The nanobody covers a mostly helical surface of a VbhA domain-containing antitoxin from Sphingomonadaceae, where hydrophobic side chains lie among charged ones.

Target: MNANTPFPAPRPAISAAERARREKAVSFARGSVRYEGGILTDEIERINARFIAGELTTEEFVSAVGASDTARLG

Starting nanobody: QVQLQESGGGLVQAGGSLRLSCAASGSNFNFFRMGWYRQAPGKEREFVAGIFIIGGSLYADSVKGRFTISRDNAKNTVYLQMNSLKPEDTAVYYCAVNPEPFTEEEFKSARGPGYWGQGTQVTVSS

Backbone model:
Amino acid sequence: MNANTPFPAPRPAISAAERARREKAVSFARGSVRYEGGILTDEIERINARFIAGELTTEEFVSAVGASDTARLG
Amino acid sequence: QVQLQESGGGLVQAGGSLRLSCAASGSNFNFFRMGWYRQAPGKEREFVAGIFIIGGSLYADSVKGRFTISRDNAKNTVYLQMNSLKPEDTAVYYCAVNPEPFTEEEFKSARGPGYWGQGTQVTVSS
């Protein structure tokens, strides 16, 4: 009922420093997956890229990743 | 606002197994990382294991190969399967969560997780 925005709303650009921090944080987590012999799905990497680019807030990012794992199991 | 409820601690013989659980409640949101820390008497709290929402696990060297962390994102719950337990694993085990992404440098700093549980005692006897 409440999913009425199919695209992210425009939002203020994030700073270059924040983009770099987001890249490092995602890279840290991705490294853990690779160390275990896994690979992130294309969907998760698209969500990662949007977060790094500043298109998603932190809350939106975490929610989108969580929904990808749980909703797609059905 | 967020409450963390640990369970599964107790007394176990050396070589035995325990499974810890930690459920997050009081909010309807996911966490970037969930994990476990422990503190033995007279020692500083130390990282044990963590798991990222995008996948991937981290382990302290002292527990690699013996402990396995997993999570259920739908329930906001993290589990720690502890096998081949040793007396030196005796400690209070704390659940901890980070709602926001963090870098490796931030992980190594003293800033730590955003929310902590109250802890559950694990005692491993000979």

All structures and outcomes here are computed, so rankings reflect predictions rather than measured affinities. Numbering is sequential along each chain, without an antibody scheme. Mutations are made in the binding loops (CDRs) of the working design, the best nanobody so far, and are discarded unless they improve it.

## Design 1: CDR2

Problem: What do Gly55Arg and Ser57Phe do?

Solution: The design ranks lower, with no reliable pose. Phenylalanine cannot reproduce Ser57's side-chain hydrogen bond to target Glu36, and arginine may crowd target Ala29 and Val33, which Gly55 grazes.

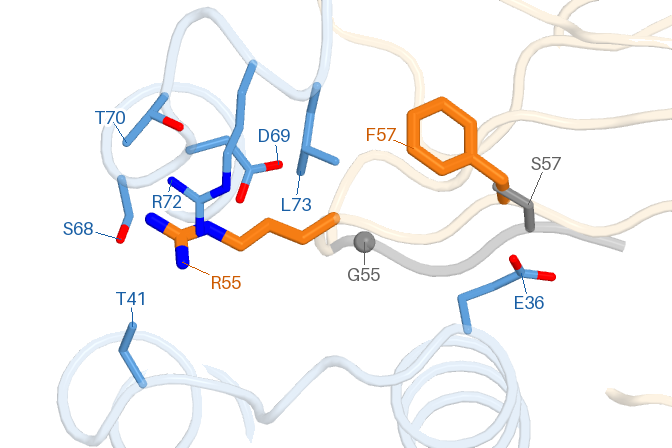
Gly55Arg and Ser57Phe near target Glu36 and Arg72, with old side chains gray, new ones orange and target residues blue. In every panel, a dashed line is a polar contact in that particular model; only those that persist from model to model count as bonds in the text.

## Design 2: CDR2

Problem: How do Phe52Pro and Gly55Thr fare?

Solution: They score below the working design, and placement is uncertain. Proline removes a ring lying against target Phe28, Ala29 and Ser32, though threonine's added bulk may also matter.

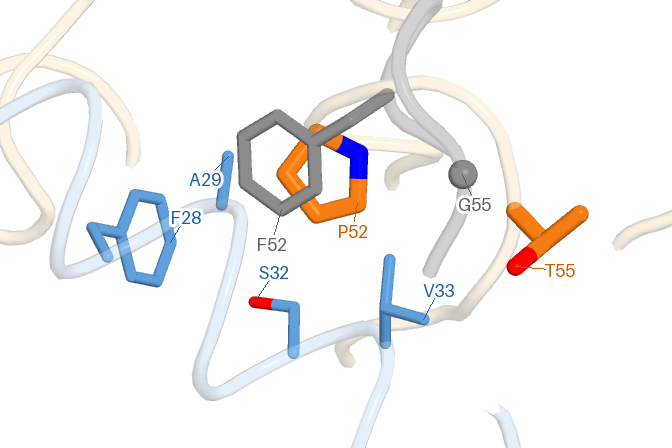
Phe52Pro and Gly55Thr beside target Phe28, Ala29, Ser32 and Val33.

## Design 3: CDR2 and CDR3

Problem: What follows from Ser57Glu, Pro101Leu and Phe102Gly?

Solution: A predicted loss, without a dependable pose. Glu57 may repel target Glu36. The other mutations risk Pro101's fit against target Phe51, Thr58 and Phe61, and take a ring away from target Phe28.

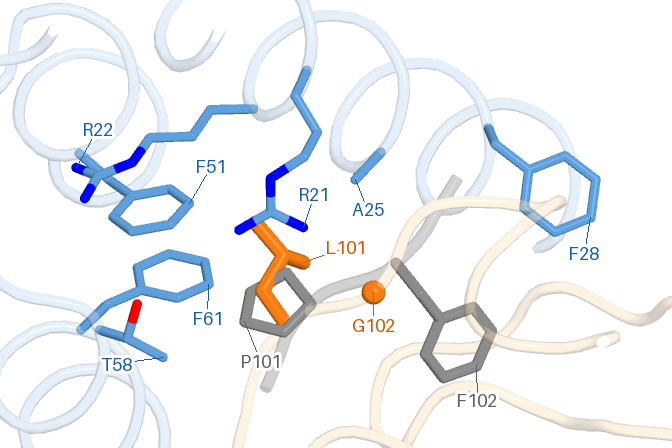
Pro101Leu and Phe102Gly near target Phe28, Phe51 and Phe61.

## Design 4: CDR3

Problem: How do Glu104Tyr and Glu106Tyr compare?

Solution: The pair ranks lower and cannot be placed confidently. Glu104 rests on target Phe28, while Glu106 forms a salt bridge with target Arg21 that neutral tyrosine cannot replace.

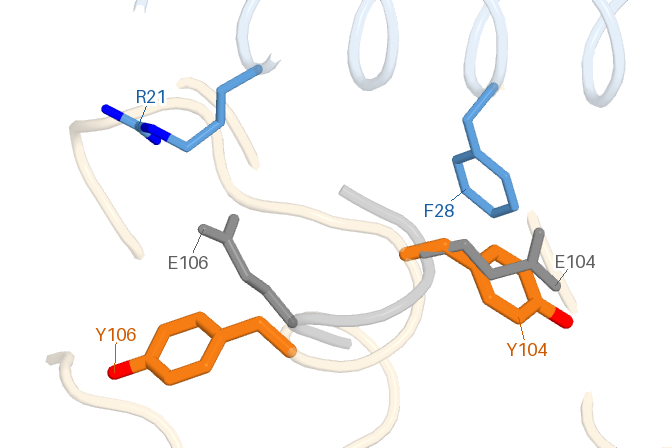
Glu104Tyr and Glu106Tyr with target Arg21 and Phe28.

## Design 5: CDR2 and CDR3

Problem: What happens with Leu58Val and Pro99Leu?

Solution: The modelled interaction gets stronger, and both are kept. Pro99 only brushes target Thr58 and Val62, whereas Leu99 packs against both and Glu59. That longer reach probably outweighs Val58's withdrawal from target Phe28.

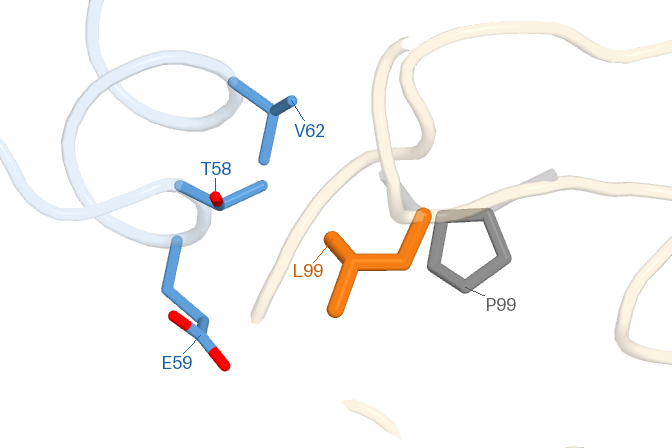
Pro99Leu beside target Thr58, Glu59 and Val62.

## Design 6: CDR2 and CDR3

Problem: Where do Ile53Leu and Leu99Val rank?

Solution: Lower than the working design. Leu53 retains contact with target Val62, Val65 and Gly66, but the shorter Val99 loses target Glu59 and scarcely reaches Thr58 and Val62, making it the likelier cause.

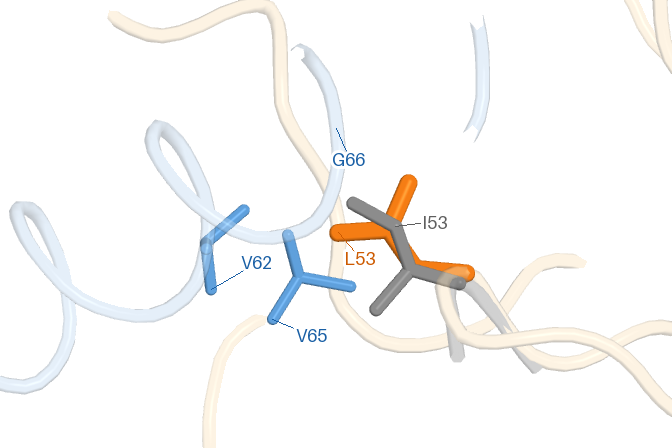
Ile53Leu with target Val62, Val65 and Gly66.

## Design 7: CDR1 and CDR3

Problem: What do Phe32Trp, Phe102Pro and Gly112Val bring?

Solution: A predicted gain, so all three carry forward. The larger Trp32 extends from target Phe61 to Ala29 and Val62. Pro102 mostly releases target Phe28, and Val112 makes no lasting contact. Nearby, Ile54 trades target Ile44 for Val33 and Ala71, while Ile53 loses target Val62. Tryptophan's broader hydrophobic coverage plausibly helps, but is not tested alone.

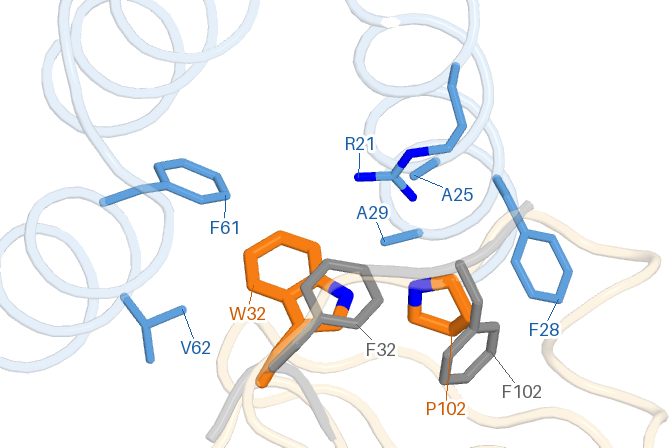
Phe32Trp and Phe102Pro among target Phe28, Ala29, Phe61 and Val62.

## Design 8: CDR2

Problem: How do Gly56Asp and Ser57Thr fare?

Solution: They score far below the working design, leaving the pose unresolved. Both original residues hydrogen-bond to target Glu36, Gly56 through its backbone. Aspartate may repel that acidic partner or distort the loop.

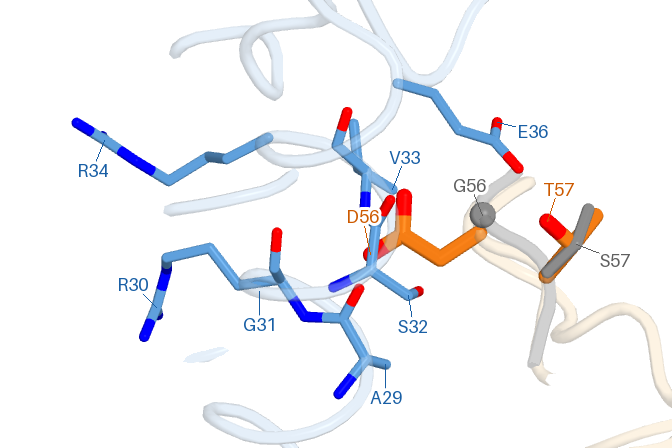
Gly56Asp and Ser57Thr, overlaid on the earlier pose, near target Val33 and Glu36.

## Design 9: CDR1 and CDR2

Problem: What is the effect of Asn30Tyr and Gly56Ile?

Solution: The modelled interaction gets weaker. Tyr30 reaches target Ser63 and Gly66, and Ile56 meets target Val33 and Glu36, but glycine's backbone hydrogen bond disappears. Phe52 also loses target Phe28, and Ile54 loses target Leu40 and Ala71, suggesting that added bulk unseats CDR2.

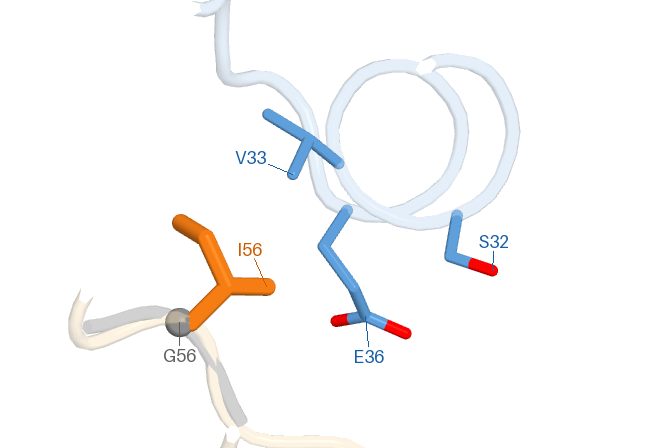
Gly56Ile near target Ser32, Val33 and Glu36, with the old binder overlaid on the new pose.

## Design 10: CDR2 and CDR3

Problem: Where do Phe52Tyr and Pro101Arg rank?

Solution: Far lower, with no trustworthy pose. Tyrosine adds a hydroxyl where Phe52 meets target Phe28, Ala29 and Ser32. Arginine brings positive charge where Pro101 touches target Phe51 and Phe61 and its backbone hydrogen-bonds to target Arg21. Either could be disruptive.

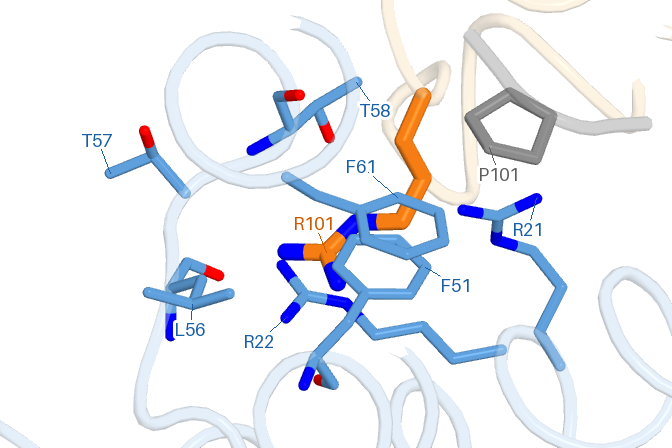
Pro101Arg, overlaid on the earlier pose, near target Arg21, Phe51 and Phe61.

## Design 11: CDR2

Problem: What happens when Ile53Leu accompanies Ser57Thr?

Solution: The design ranks higher and becomes the working design. Leu53 settles against target Val65, which Ile53 only grazes by now. Thr57's hydroxyl and backbone preserve both hydrogen bonds to target Glu36, and Glu100 gains contact with target Arg21. The losses in designs 6 and 8 may therefore stem from the accompanying mutations.

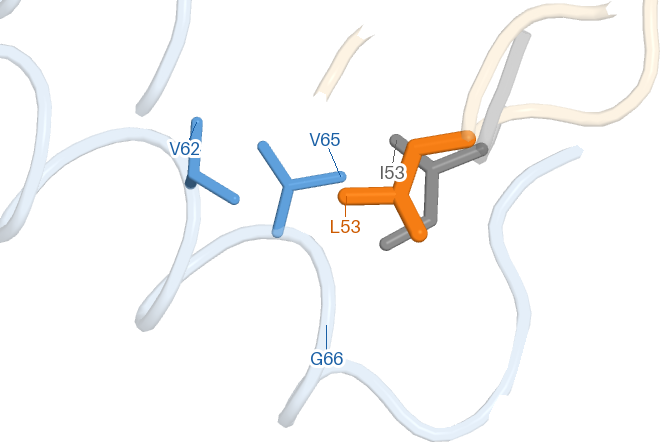
Ile53Leu beside target Val62, Val65 and Gly66.

## Design 12: CDR3

Problem: What does Phe107Leu do alone?

Solution: It makes binding more likely, by the model, and is kept. Leucine still lies against target Phe28, while Thr103 regains target Lys24 and Ala25. The smaller side chain may let the loop sit closer.

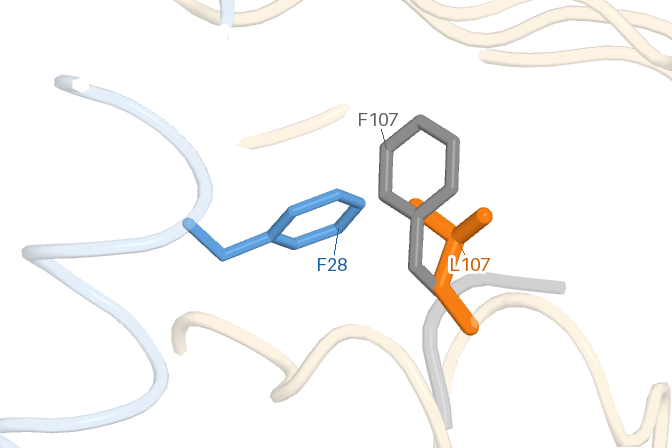
Phe107Leu with target Phe28.

## Design 13: CDR3

Problem: What does Glu106Met do alone?

Solution: It brings a large predicted loss and an uncertain pose. Uncharged methionine cannot keep the salt bridge to target Arg21, suggesting, alongside design 4, that this charge pair anchors the loop.

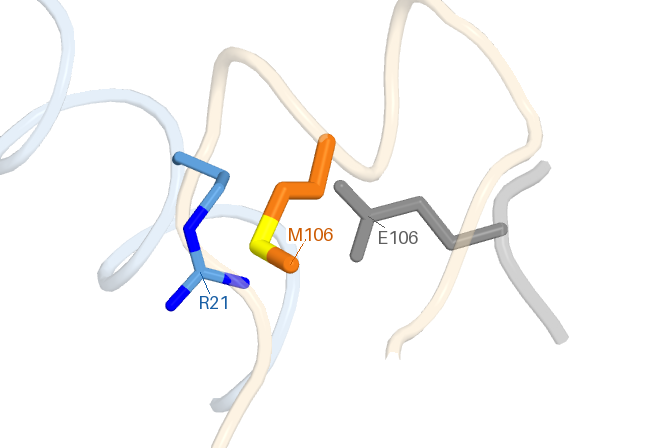
Glu106Met, overlaid on the earlier pose, near target Arg21.

## Design 14: CDR2

Problem: How do Phe52Lys and Leu53Phe compare?

Solution: The modelled interaction gets much weaker. Lys52 gives up target Phe28, Ala29 and Ser32, merely brushing Val33, and Phe53 leaves target Val65. Ile54 exchanges target Ala29 and Leu40 for Asp69, and Leu99 loses target Val62. The hydrophobic packing appears to unravel.

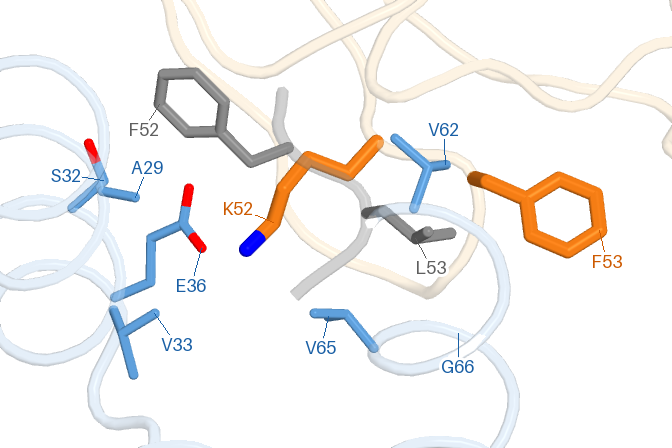
Phe52Lys and Leu53Phe near target Ala29, Val33 and Val65.

## Design 15: CDR3

Problem: Where does Pro102Glu rank?

Solution: Far lower, and the pose shifts. Pro102 lightly touches target Arg21, Ala25 and Phe28; glutamate grazes only Phe28. Trp32, Phe52 and Glu100 lose target Val65, Ser32 and Arg21 respectively, although Leu53 gains target Val62. Proline's sparse contacts hardly explain this, so its rigidity may be what matters.

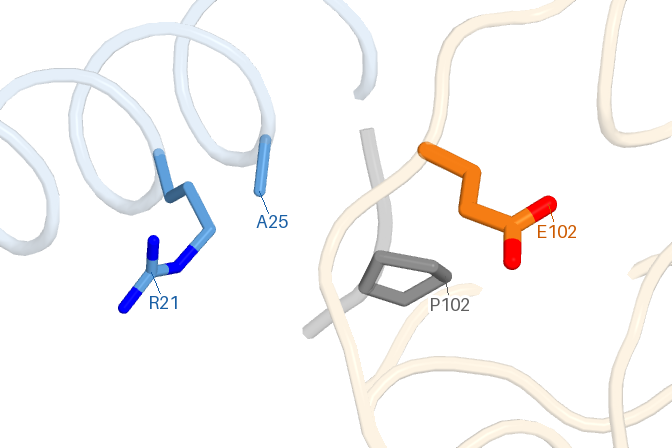
Pro102Glu with target Arg21 and Ala25.

## Design 16: CDR2 and CDR3

Problem: What follows from Phe52Val, Ile54Val and Thr103Tyr?

Solution: Binding is far less likely, by the model, and no reliable pose emerges. The valines shorten two side chains that together cover target Phe28, Ala29, Ser32, Val33 and Leu40. Tyrosine may also crowd target Lys24 and Ala25, where Thr103 fits.

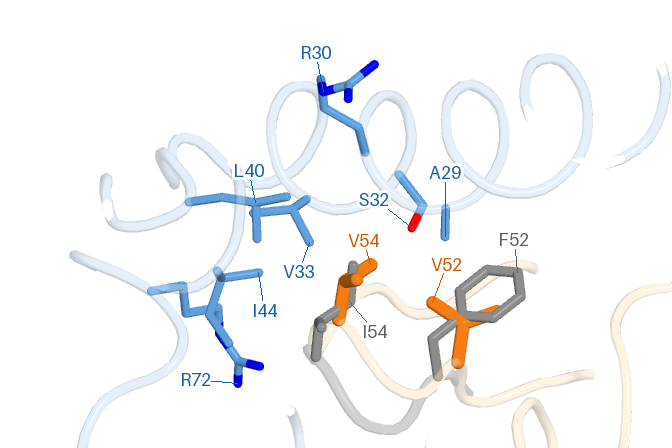
Phe52Val and Ile54Val, overlaid on the earlier pose, near target Ala29, Val33 and Leu40.

## Design 17: CDR1 and CDR2

Problem: How do Phe29Ser, Phe31Ile and Ile54Leu fare?

Solution: They score far below the working design, with placement unresolved. Neither phenylalanine steadily contacts the target, though both might support CDR1. Leucine's different branching could spoil Ile54's fit against target Ala29, Val33 and Leu40. The contacts do not settle the cause.

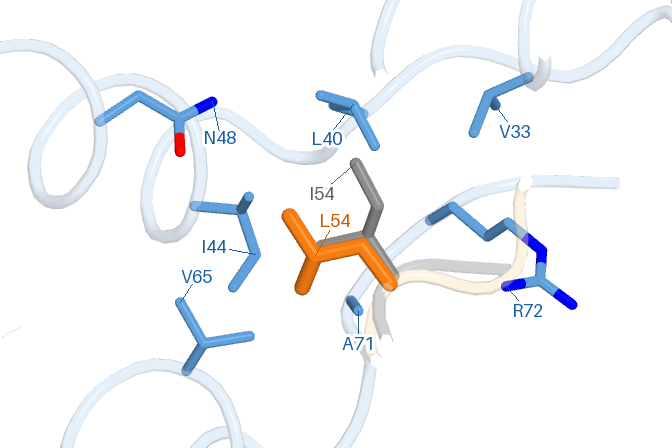
Ile54Leu, overlaid on the earlier pose, near target Val33, Leu40 and Ile44.

## Design 18: CDR2

Problem: What does Gly56Gln bring?

Solution: A large predicted loss. Glutamine presses against target Val33, which glycine only skims, but Thr57 loses both hydrogen bonds to target Glu36 and Val58 loses a contact with target Phe28. As in design 9, a side chain here seems to displace its neighbours.

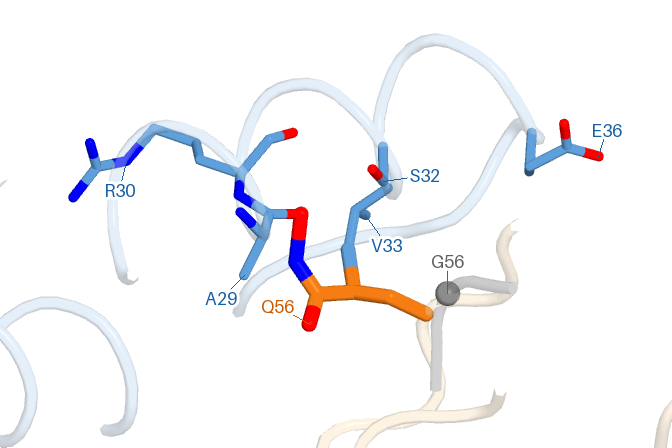
Gly56Gln beside target Ser32, Val33 and Glu36.

## What the target wants

Design 12 is the best overall, ranking far above the start with a confidently predicted interface. It carries Phe32Trp, Ile53Leu, Ser57Thr, Leu58Val, Pro99Leu, Phe102Pro, Phe107Leu and Gly112Val.

Final nanobody: QVQLQESGGGLVQAGGSLRLSCAASGSNFNFWRMGWYRQAPGKEREFVAGIFLIGGTVYADSVKGRFTISRDNAKNTVYLQMNSLKPEDTAVYYCAVNLEPPTEEELKSARVPGYWGQGTQVTVSS

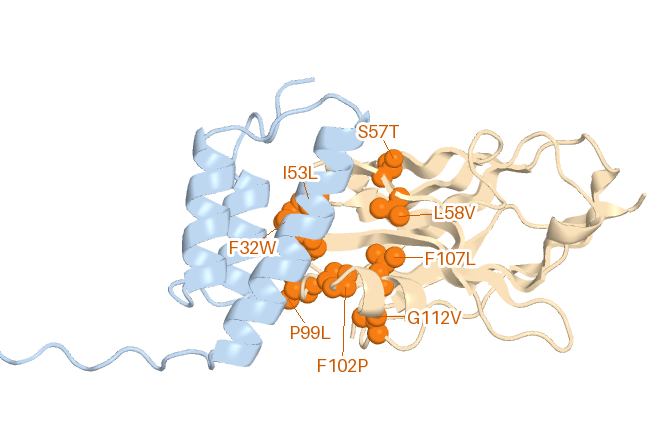
The final complex, with the target pale blue, the binder pale orange and mutated side chains as orange spheres.

The predictions favor a fitted hydrophobic centre: binder Trp32, Phe52, Leu53 and Ile54 over target Phe28, Ala29, Val33, Leu40, Phe61 and Val65. In CDR3, they favor Leu99 reaching target Thr58, Glu59 and Val62, Pro101 against target Phe51 and Phe61, and leucine rather than phenylalanine at 107. Two polar anchors complete the site: a small hydroxyl side chain at binder position 57 for target Glu36, and a negative charge at 106 for target Arg21.

They disfavor adding a side chain at binder position 56, neutralizing Glu106, replacing Pro102 with glutamate, and every tested replacement of Phe52. Only positions 56, 102, 106 and 107 are tested singly, so the other preferences are less certain.